# Substitutions in a minibinder against a Chryseolinea CheY-like receiver domain

The surface covered by this binder had two chemically different parts: a cluster of aspartates around the start of a helix and, beside it, a strand and loop bearing exposed valines. It belongs to a CheY chemotaxis protein, or CheY-like receiver domain, from Chryseolinea. Nothing was assayed, and every structure and effect on binding here is a model's prediction.

Target sequence: MKQLTIMVVDDDPDDIDLFKDALSEVDNSCRLIVANDGRDALQQLRGSSLDPNIIFLDYNMPFMNGVRCLATLKEDPLFKNIPVVMHSTTLPEEDIAFCKGLGAKILVKQVVFASMIRELTKILSEVRSRESVFQPVNIR

Starting binder, 89 residues: SDDDATPEEKERRRKLLEEQLKAMVELLVKYKGVSPELAKKLVEEYVEKHKIKPKLFKSEEEQKIIMYLALVELKKEAKKAKEEEEKKQ

The two are predicted to dock like this:
């Protein structure tokens, strides 16, 4: 079974800590990469051999909002196939349609921890289903 | 046919609001370091000021959004309240 690498892009340290706590409850084996804004995320991805299985991307960030970050990722052949979840409060309807048109999912931020765990469990199960298509034969 | 919530749906939304208010208090204590008493006071004042009650919300998704935005504002209020306490020594 393969370790998932997850990137979270969010400028709010409280939201990052909440995400870390929720992820630990869902699957404490995951590798978590933290970026504090869209520019930091892109710099990390370009500057190393990171290959996240999924990116959780906040909309409300300074310098480069999440929609601009998503568009930049989807324009780059190296990153366009990485699944993205927009994890945010509200977006204008036009931006929701734009993100969905690029294949991103929308996850509304919420205050109830148990609900966040349930949503992350669903999302990571979907990611693992794609990863589990290939299973090495262990006993020979 | 769509938005006349059944009694069960109305009760579910009411229970969600109770759960959200408790979660907000816990988050202020854990991540902003205010006392449980101050956190409860801030949440209660916000609820009173903004007339937060189950019928305010058109859907569970709207309720999640509104209550998360409430948390954002409450984190600012908790930070201010903690800074005022530190200035008083």
């Amino acid at each position: 079974m393969k370790q998932l690498t997850i990137m979270v892009v969010d400028d709010d340290p409280d939201d990052i800590d909440l995400f870390k706590d929720a992820l630990s409850e869902v699957d404490n084996s995951c590798r978590l990469i933290v970026a504090n804004d869209g520019r930091d995320a892109l710099q990390q991805l370009r500057g190393s051999s990171l290959d996240p299985n999924i990116i959780f991307l906040d909309y409300n960030m300074p310098f480069m909002n999440g929609v601009r970050c998503l568009a930049t990722l989807k324009e780059d052949p190296l990153f366009k196939n990485i699944p993205v979840v927009m994890h945010s409060t509200t977006l204008p309807e036009e931006d929701i349609a734009f993100c969905k048109g690029l294949g991103a999912k929308i996850l509304v931020k919420q205050v109830v921890f148990a609900s966040m765990i349930r949503e992350l469990t669903k999302i990571l199960s979907e990611v693992r289903s794609r990863e589990s298509v290939f299973q090495p034969v262990n006993i020979r | 046919s769509d938005d006349d919530a059944t009694p069960e749906e109305k009760e579910r939304r009411r229970k969600l609001l109770e759960e959200q208010l408790k979660a907000m208090v816990e988050l202020l204590v854990k991540y902003k370091g205010v006392s449980p008493e101050l956190a409860k006071k801030l949440v209660e004042e916000y609820v009173e000021k903004h007339k937060i009650k189950p019928k305010l919300f058109k859907s569970e998704e709207e309720q999640k959004i509104i209550m998360y935005l409430a948390l954002v504002e409450l984190k600012k209020e908790a930070k201010k309240a903690k800074e005022e306490e530190e200035k008083k020594q």

The binder used its first and third helices. Its Q20, A23, M24, L27, Y68 and L71 gathered around target V111, and Y68 also hydrogen-bonded to target D15. On the acidic side, binder K75 formed salt bridges with target D12, D14 and D15, binder K32 paired with target D14, and binder K30 and Y31 engaged target D21. Each candidate was made from, and compared with, the best design up to that point, called the parent.

## K32R+L69M+K75G

K32R+L69M+K75G was predicted to be strongly deleterious. In the parent, both lysines had paired with target aspartates and L69 had rested on target T89. The candidate could not be placed reliably, so its contacts are unknown. Glycine at 75 removes a charge and tends to destabilize a helix, which makes it a plausible cause, although the three substitutions were not separated.

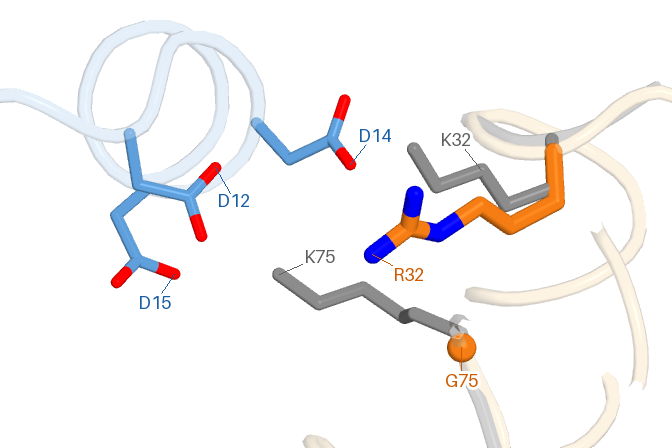
K32R and K75G laid onto the parent's pose, with old side chains in gray, new ones in orange and target D12, D14 and D15 in blue. Throughout, dashed lines are the polar contacts of just the one model drawn; the discussion ignores those that don't recur across predictions.

## L71Y

L71Y was predicted to boost binding, and this candidate became the parent. Both leucine and tyrosine at this third-helix position lay against target V111, while binder A23 gained a contact with target V112. The broader ring may have enclosed the valine more fully, or shifted the helices into a better fit around the loop.

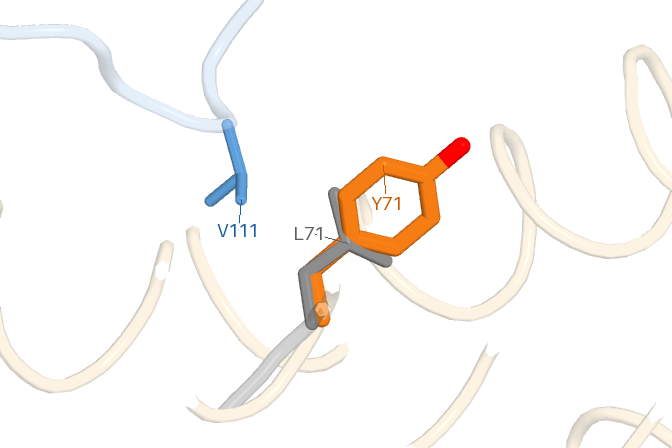
L71Y beside target V111.

## E19K+A23I+L27A

With E19K+A23I+L27A, the modelled interaction got much weaker. All three positions lie in the first helix, where E19 had touched target V112, A23 both V111 and V112, and L27 V111. No dependable binding arrangement emerged. Adding bulk at 23 while removing it at 27 could have spoiled the fit around the valines, and the charge reversal at 19 may also have contributed.

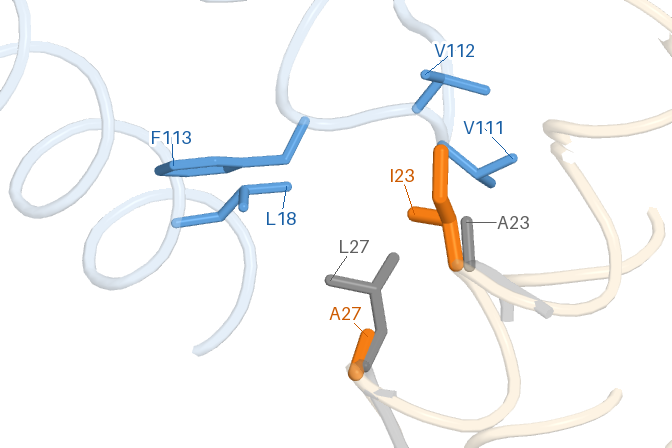
A23I and L27A superposed on the parent's pose, near target L18, V111, V112 and F113.

## A23K

A23K was expected to hurt binding badly. The lysine kept alanine's contact with target V111 but reached F113 in place of V112, and binder L27 picked up target L18. These new contacts apparently did not pay for putting a long, charged side chain where a methyl group had sat against hydrophobic residues.

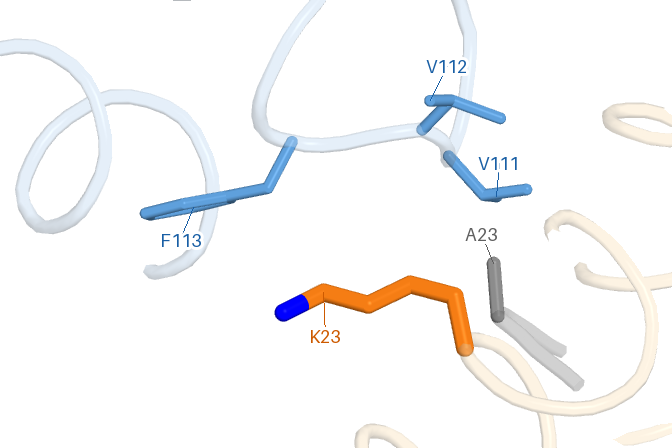
A23K with target V111, V112 and F113.

## K30R

K30R was predicted to be neutral, so the parent kept its lysine. Arginine preserved the salt bridge from the binder's first helix to target D21 and added some packing against that residue. Either positive side chain seemed to serve about equally well.

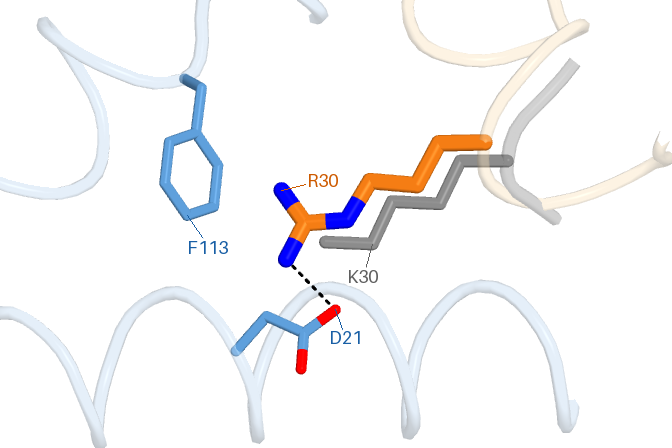
K30R near target D21 and F113.

## Y68L+L69N+K75H

The Y68L+L69N+K75H candidate was predicted to bind far worse, and its position on the target was uncertain. In the parent, Y68 had hydrogen-bonded to target D15 while lying against T89, K109, Q110 and V111. Binder L69 had also met target T89, and K75 had bridged to target D12 and D14. Leucine cannot supply that hydrogen bond, asparagine offers less nonpolar surface, and histidine is mostly uncharged, so any of the three could have mattered.

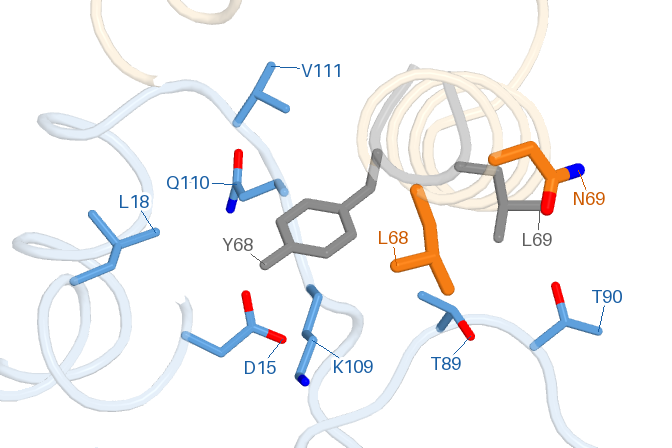
Y68L and L69N laid onto the parent's pose, among target D15, T89, K109, Q110 and V111.

## Q20M

Q20M was predicted to diminish binding sharply. Methionine at this first-helix position touched target V111 just as glutamine had, so the contacts do not explain the loss. A more hydrophobic side chain next to a valine was no guarantee of improvement.

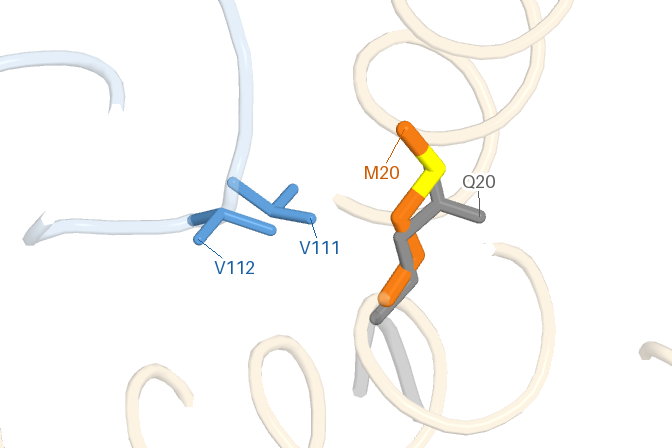
Q20M next to target V111 and V112.

## Y68N

Y68N made the modelled interaction much weaker. Asparagine still touched target T89 and K109 and made a new hydrogen bond to T89, but it lost the bond to D15 and the packing against Q110 and V111. Tyrosine's value probably lay in its reach, with the ring against the target's loop and the hydroxyl at the acidic helix, a distance that a short amide cannot span.

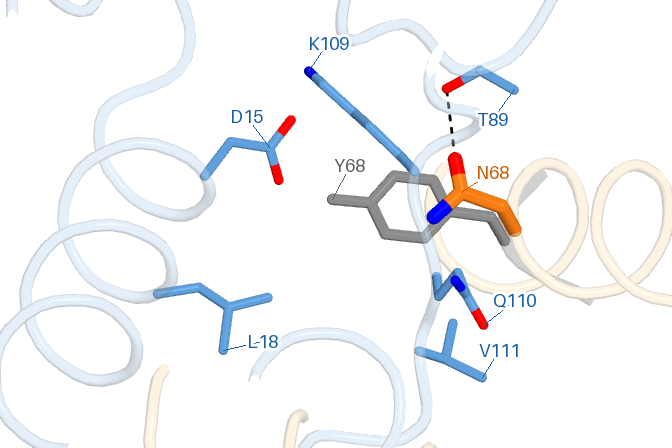
Y68N with target D15, L18, T89, K109, Q110 and V111.

## P54A+K64Q+K75R

P54A+K64Q+K75R was predicted to be beneficial, and all three substitutions joined L71Y in the new parent. Binder position 54, in a loop, had no persistent target contact before or after, and Q64 touched target Q110 as lysine had. The clearest change was at 75. In the L71Y parent, lysine had bridged only to target D12 and D14, whereas arginine also reached D15. Binder Y68 additionally gained a contact with target L18.

Arginine's broad guanidinium group is well suited to engaging several carboxylates at once. That is an attractive explanation, but K75R was never made alone, so the gain belongs to the three together.

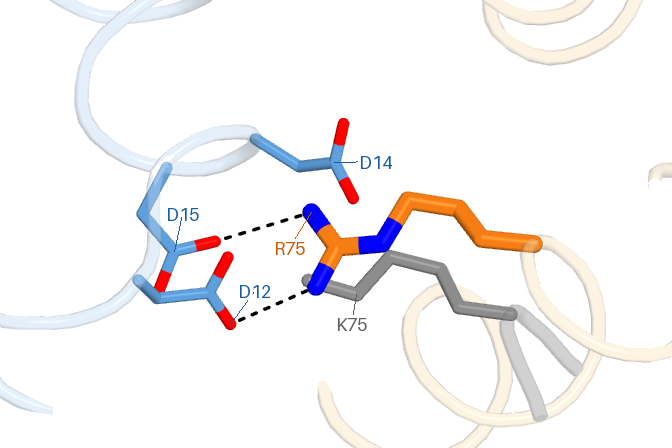
K75R facing target D12, D14 and D15.

## V34I

V34I left predicted binding essentially unchanged and was not kept. Neither side chain at this binder loop position made lasting contact with the target. Binder Y68 lost its contact with target L18, which suggests that this contact was worth little by itself.

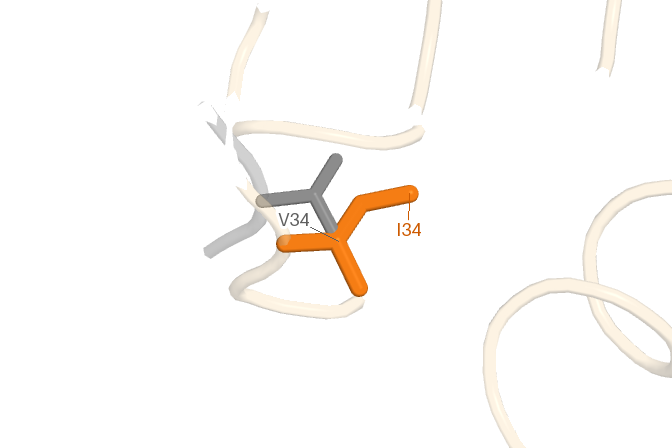
V34I, with no target residue close enough to be drawn.

## D4N

D4N was expected neither to help nor to hurt, and the parent stayed as it was. This loop residue near the binder's N-terminus did not engage the target in either form. Removing a negative charge away from the interface brought no evident advantage, despite the acidic binding site.

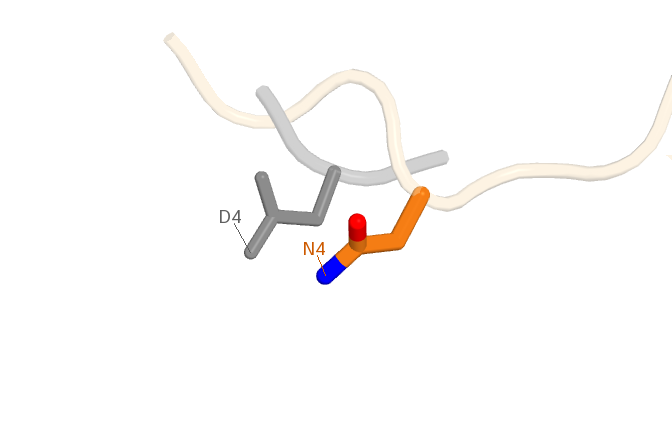
D4N, with no target residue near enough to show.

## E61K+I65F+R75N

E61K+I65F+R75N was predicted to be highly deleterious, and it gave no trustworthy pose. Along the parent's third helix, E61 had touched target V108, I65 had lain against target T89 and V108, and R75 had held the aspartate cluster. Asparagine gave up the charge needed for those salt bridges, while phenylalanine may have been too bulky at 65. Neither effect can be separated from the charge reversal at 61.

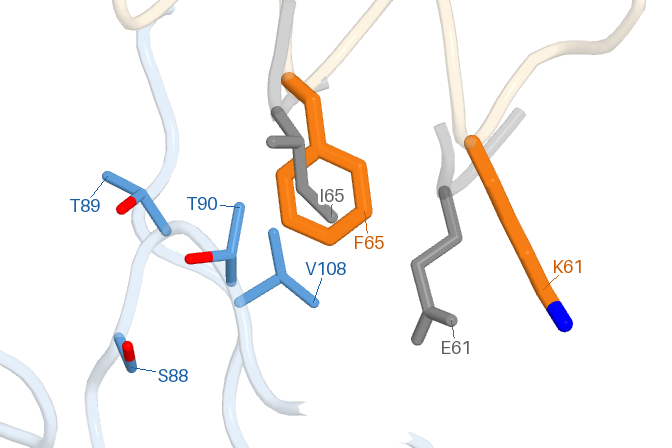
I65F and E61K near target S88, T89, T90 and V108.

## Q20N+M24D+R75Q

Predicted binding fell steeply with Q20N+M24D+R75Q, and the candidate had no well-defined placement. Binder Q20 and M24 had both bordered target V111. Aspartate at 24 would put a charge against that nonpolar side chain, and glutamine at 75 could not replace arginine's ion pairs with the target aspartates. Both looked costly, though this candidate alone could not apportion the loss.

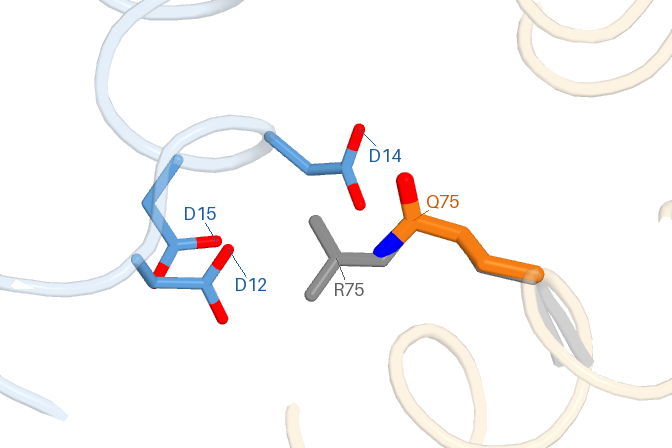
R75Q superposed on the parent's pose, opposite target D12, D14 and D15.

## Q20N

On its own, Q20N was predicted to be neutral and was not carried forward. The shorter amide still reached target V111, and binder L27 gained a contact with target L18. The preceding loss therefore more likely came from M24D, R75Q or both.

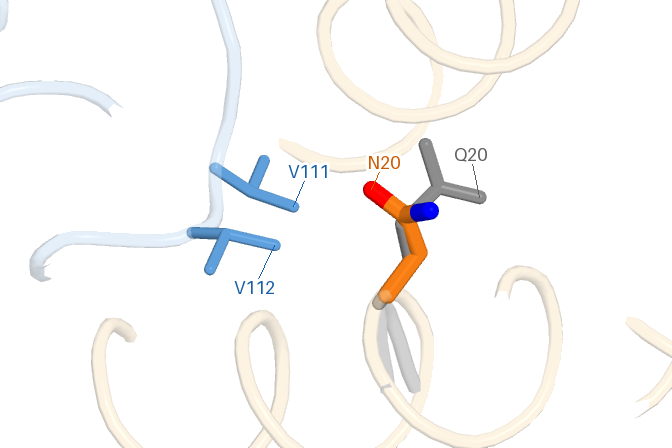
Q20N beside target V111 and V112.

## A23K in the R75-containing parent

Made in this later parent, A23K was again predicted to bind far worse. Alanine had been tucked against target V111 and V112, and this time the lysine candidate could not be positioned with any certainty. A large loss in both backgrounds supports the idea that this site tolerates a long, charged side chain poorly, although size and charge were not tested apart.

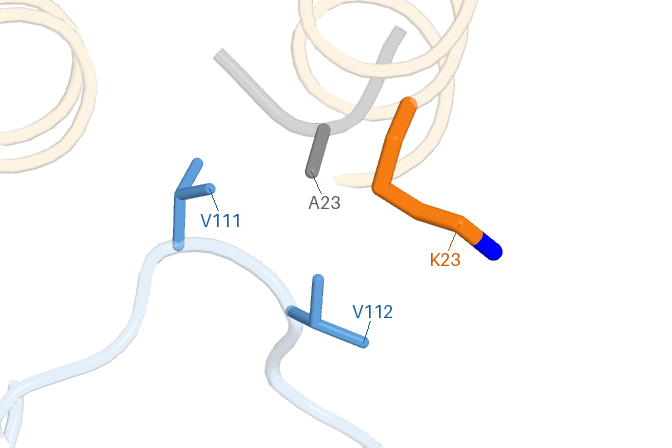
A23K alongside target V111 and V112.

## E19F+E61D+Q64E

E19F+E61D+Q64E was predicted to diminish binding greatly. F19 kept the contact with target V112, but D61 no longer held target V108, and E64 left target Q110 and only grazed V111. Binder I65 also lost target V108, and binder Y31 lost target L18. The shorter side chain at 61 and the new negative charge at 64 may have loosened the third helix from the target's strand, though a contribution from phenylalanine cannot be excluded.

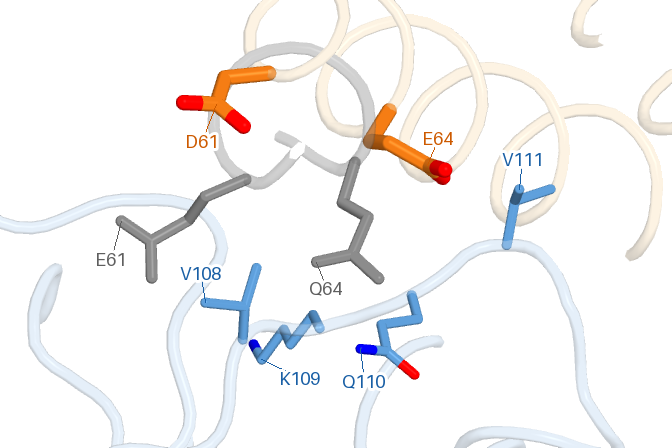
Q64E and E61D with target V108, K109, Q110 and V111.

## L27Q+K30N+Y68Q

The modelled interaction became far weaker with L27Q+K30N+Y68Q, and no reliable complex was obtained. Binder K30 had only brushed target D21 in this parent, whereas L27 and Y68 had both flanked target V111, with Y68 also bonded to target D15. Replacing those two with glutamine probably stripped nonpolar cover from the valine. This agrees with Y68N, without proving that position 68 was responsible here.

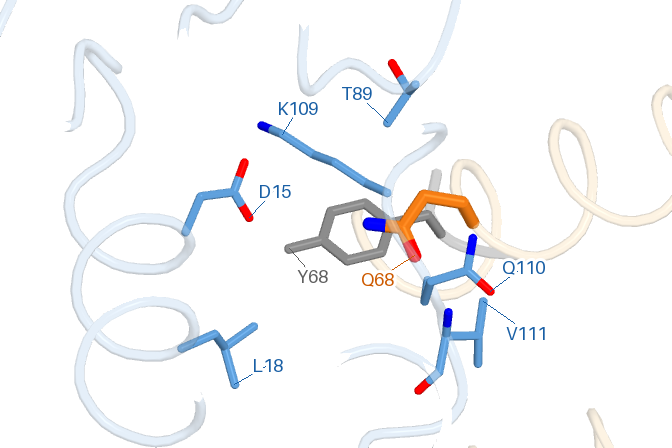
Y68Q among target D15, L18, T89, K109, Q110 and V111.

## R75V

R75V was expected to hurt binding severely. Valine made no sustained target contact, so the salt bridges from this position to target D12, D14 and D15 disappeared, and binder Y68 lost target L18. New packing of binder Y31 against target D17 and binder K32 against target D14 did not compensate. As a single substitution, this was the clearest evidence that position 75 needed a long, positive side chain, although valine's modest helix propensity may have added to the cost.

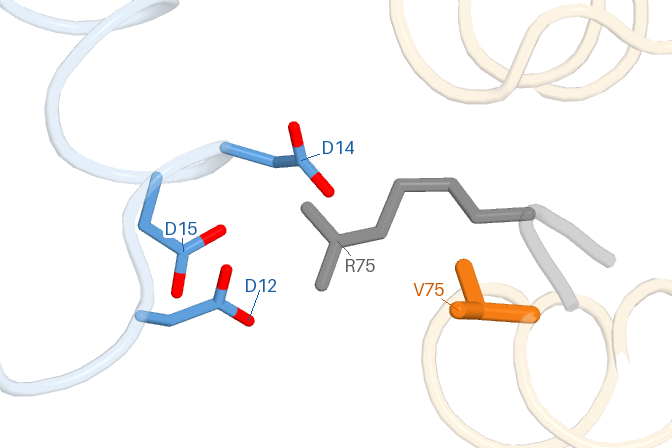
R75V opposite target D12, D14 and D15.

## Q20L

The Q20L candidate was predicted to bind worse. Where glutamine had rested against target V111, leucine made only glancing contact with V111 and V112. Binder Y71 also lost target V111, and binder I65 lost target V108, suggesting a shift in how the helices sat. Together with the methionine and asparagine results, this hinted at a preference for a polar amide at 20.

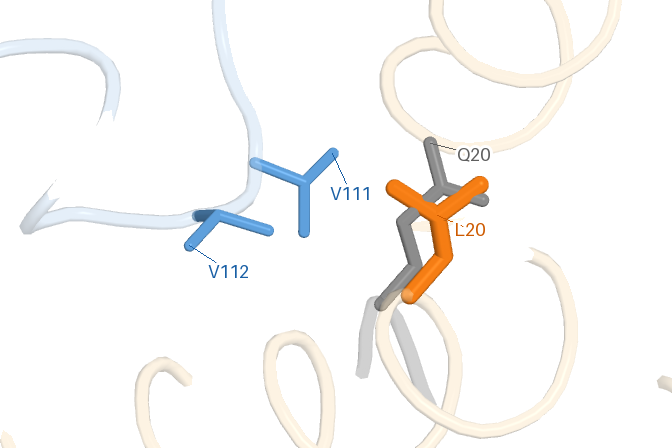
Q20L near target V111 and V112.

## The final design: P54A+K64Q+L71Y+K75R

The best design carried L71Y together with P54A+K64Q+K75R. It was predicted to bind far better than the starting binder, and its interface was modelled with confidence.

Final sequence: SDDDATPEEKERRRKLLEEQLKAMVELLVKYKGVSPELAKKLVEEYVEKHKIKAKLFKSEEEQQIIMYLAYVELRKEAKKAKEEEEKKQ

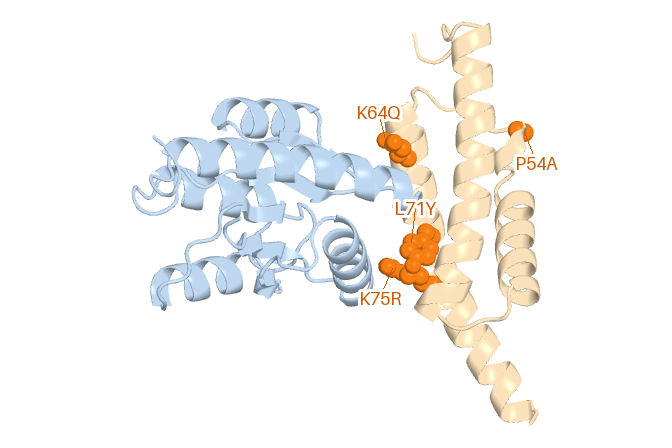
The final complex, with the target in pale blue, the binder in pale orange and the side chains from P54A, K64Q, L71Y and K75R as orange spheres.

## What this target wants from a binder

The predictions favored a binder that enclosed target V111 while supplying positive charge to target D12, D14 and D15. Binder Y68 linked these two patches through its ring and hydroxyl. Around the valine, the preferred arrangement was a small alanine at binder position 23, nonpolar M24 and L27, and tyrosine over leucine at 71, although 24 and 27 were changed only in combinations. Binder position 20 accepted glutamine or asparagine but fared worse with methionine or leucine.

Facing the aspartates, the predictions favored a long, basic side chain at binder position 75, arginine in the best design, with K32 also paired to target D14. Binder E61, Q64, I65 and L69 covered the flank formed by target T89, V108 and Q110, but their individual worth was not resolved. Conservative substitutions at binder positions 4, 30 and 34 made little difference.

The substitutions to avoid, on these predictions, were those that removed the charge at 75, shortened Y68, put lysine at 23 or made 20 hydrophobic. With less certainty, the same applied to polar or charged replacements for the binder's nonpolar residues around target V111.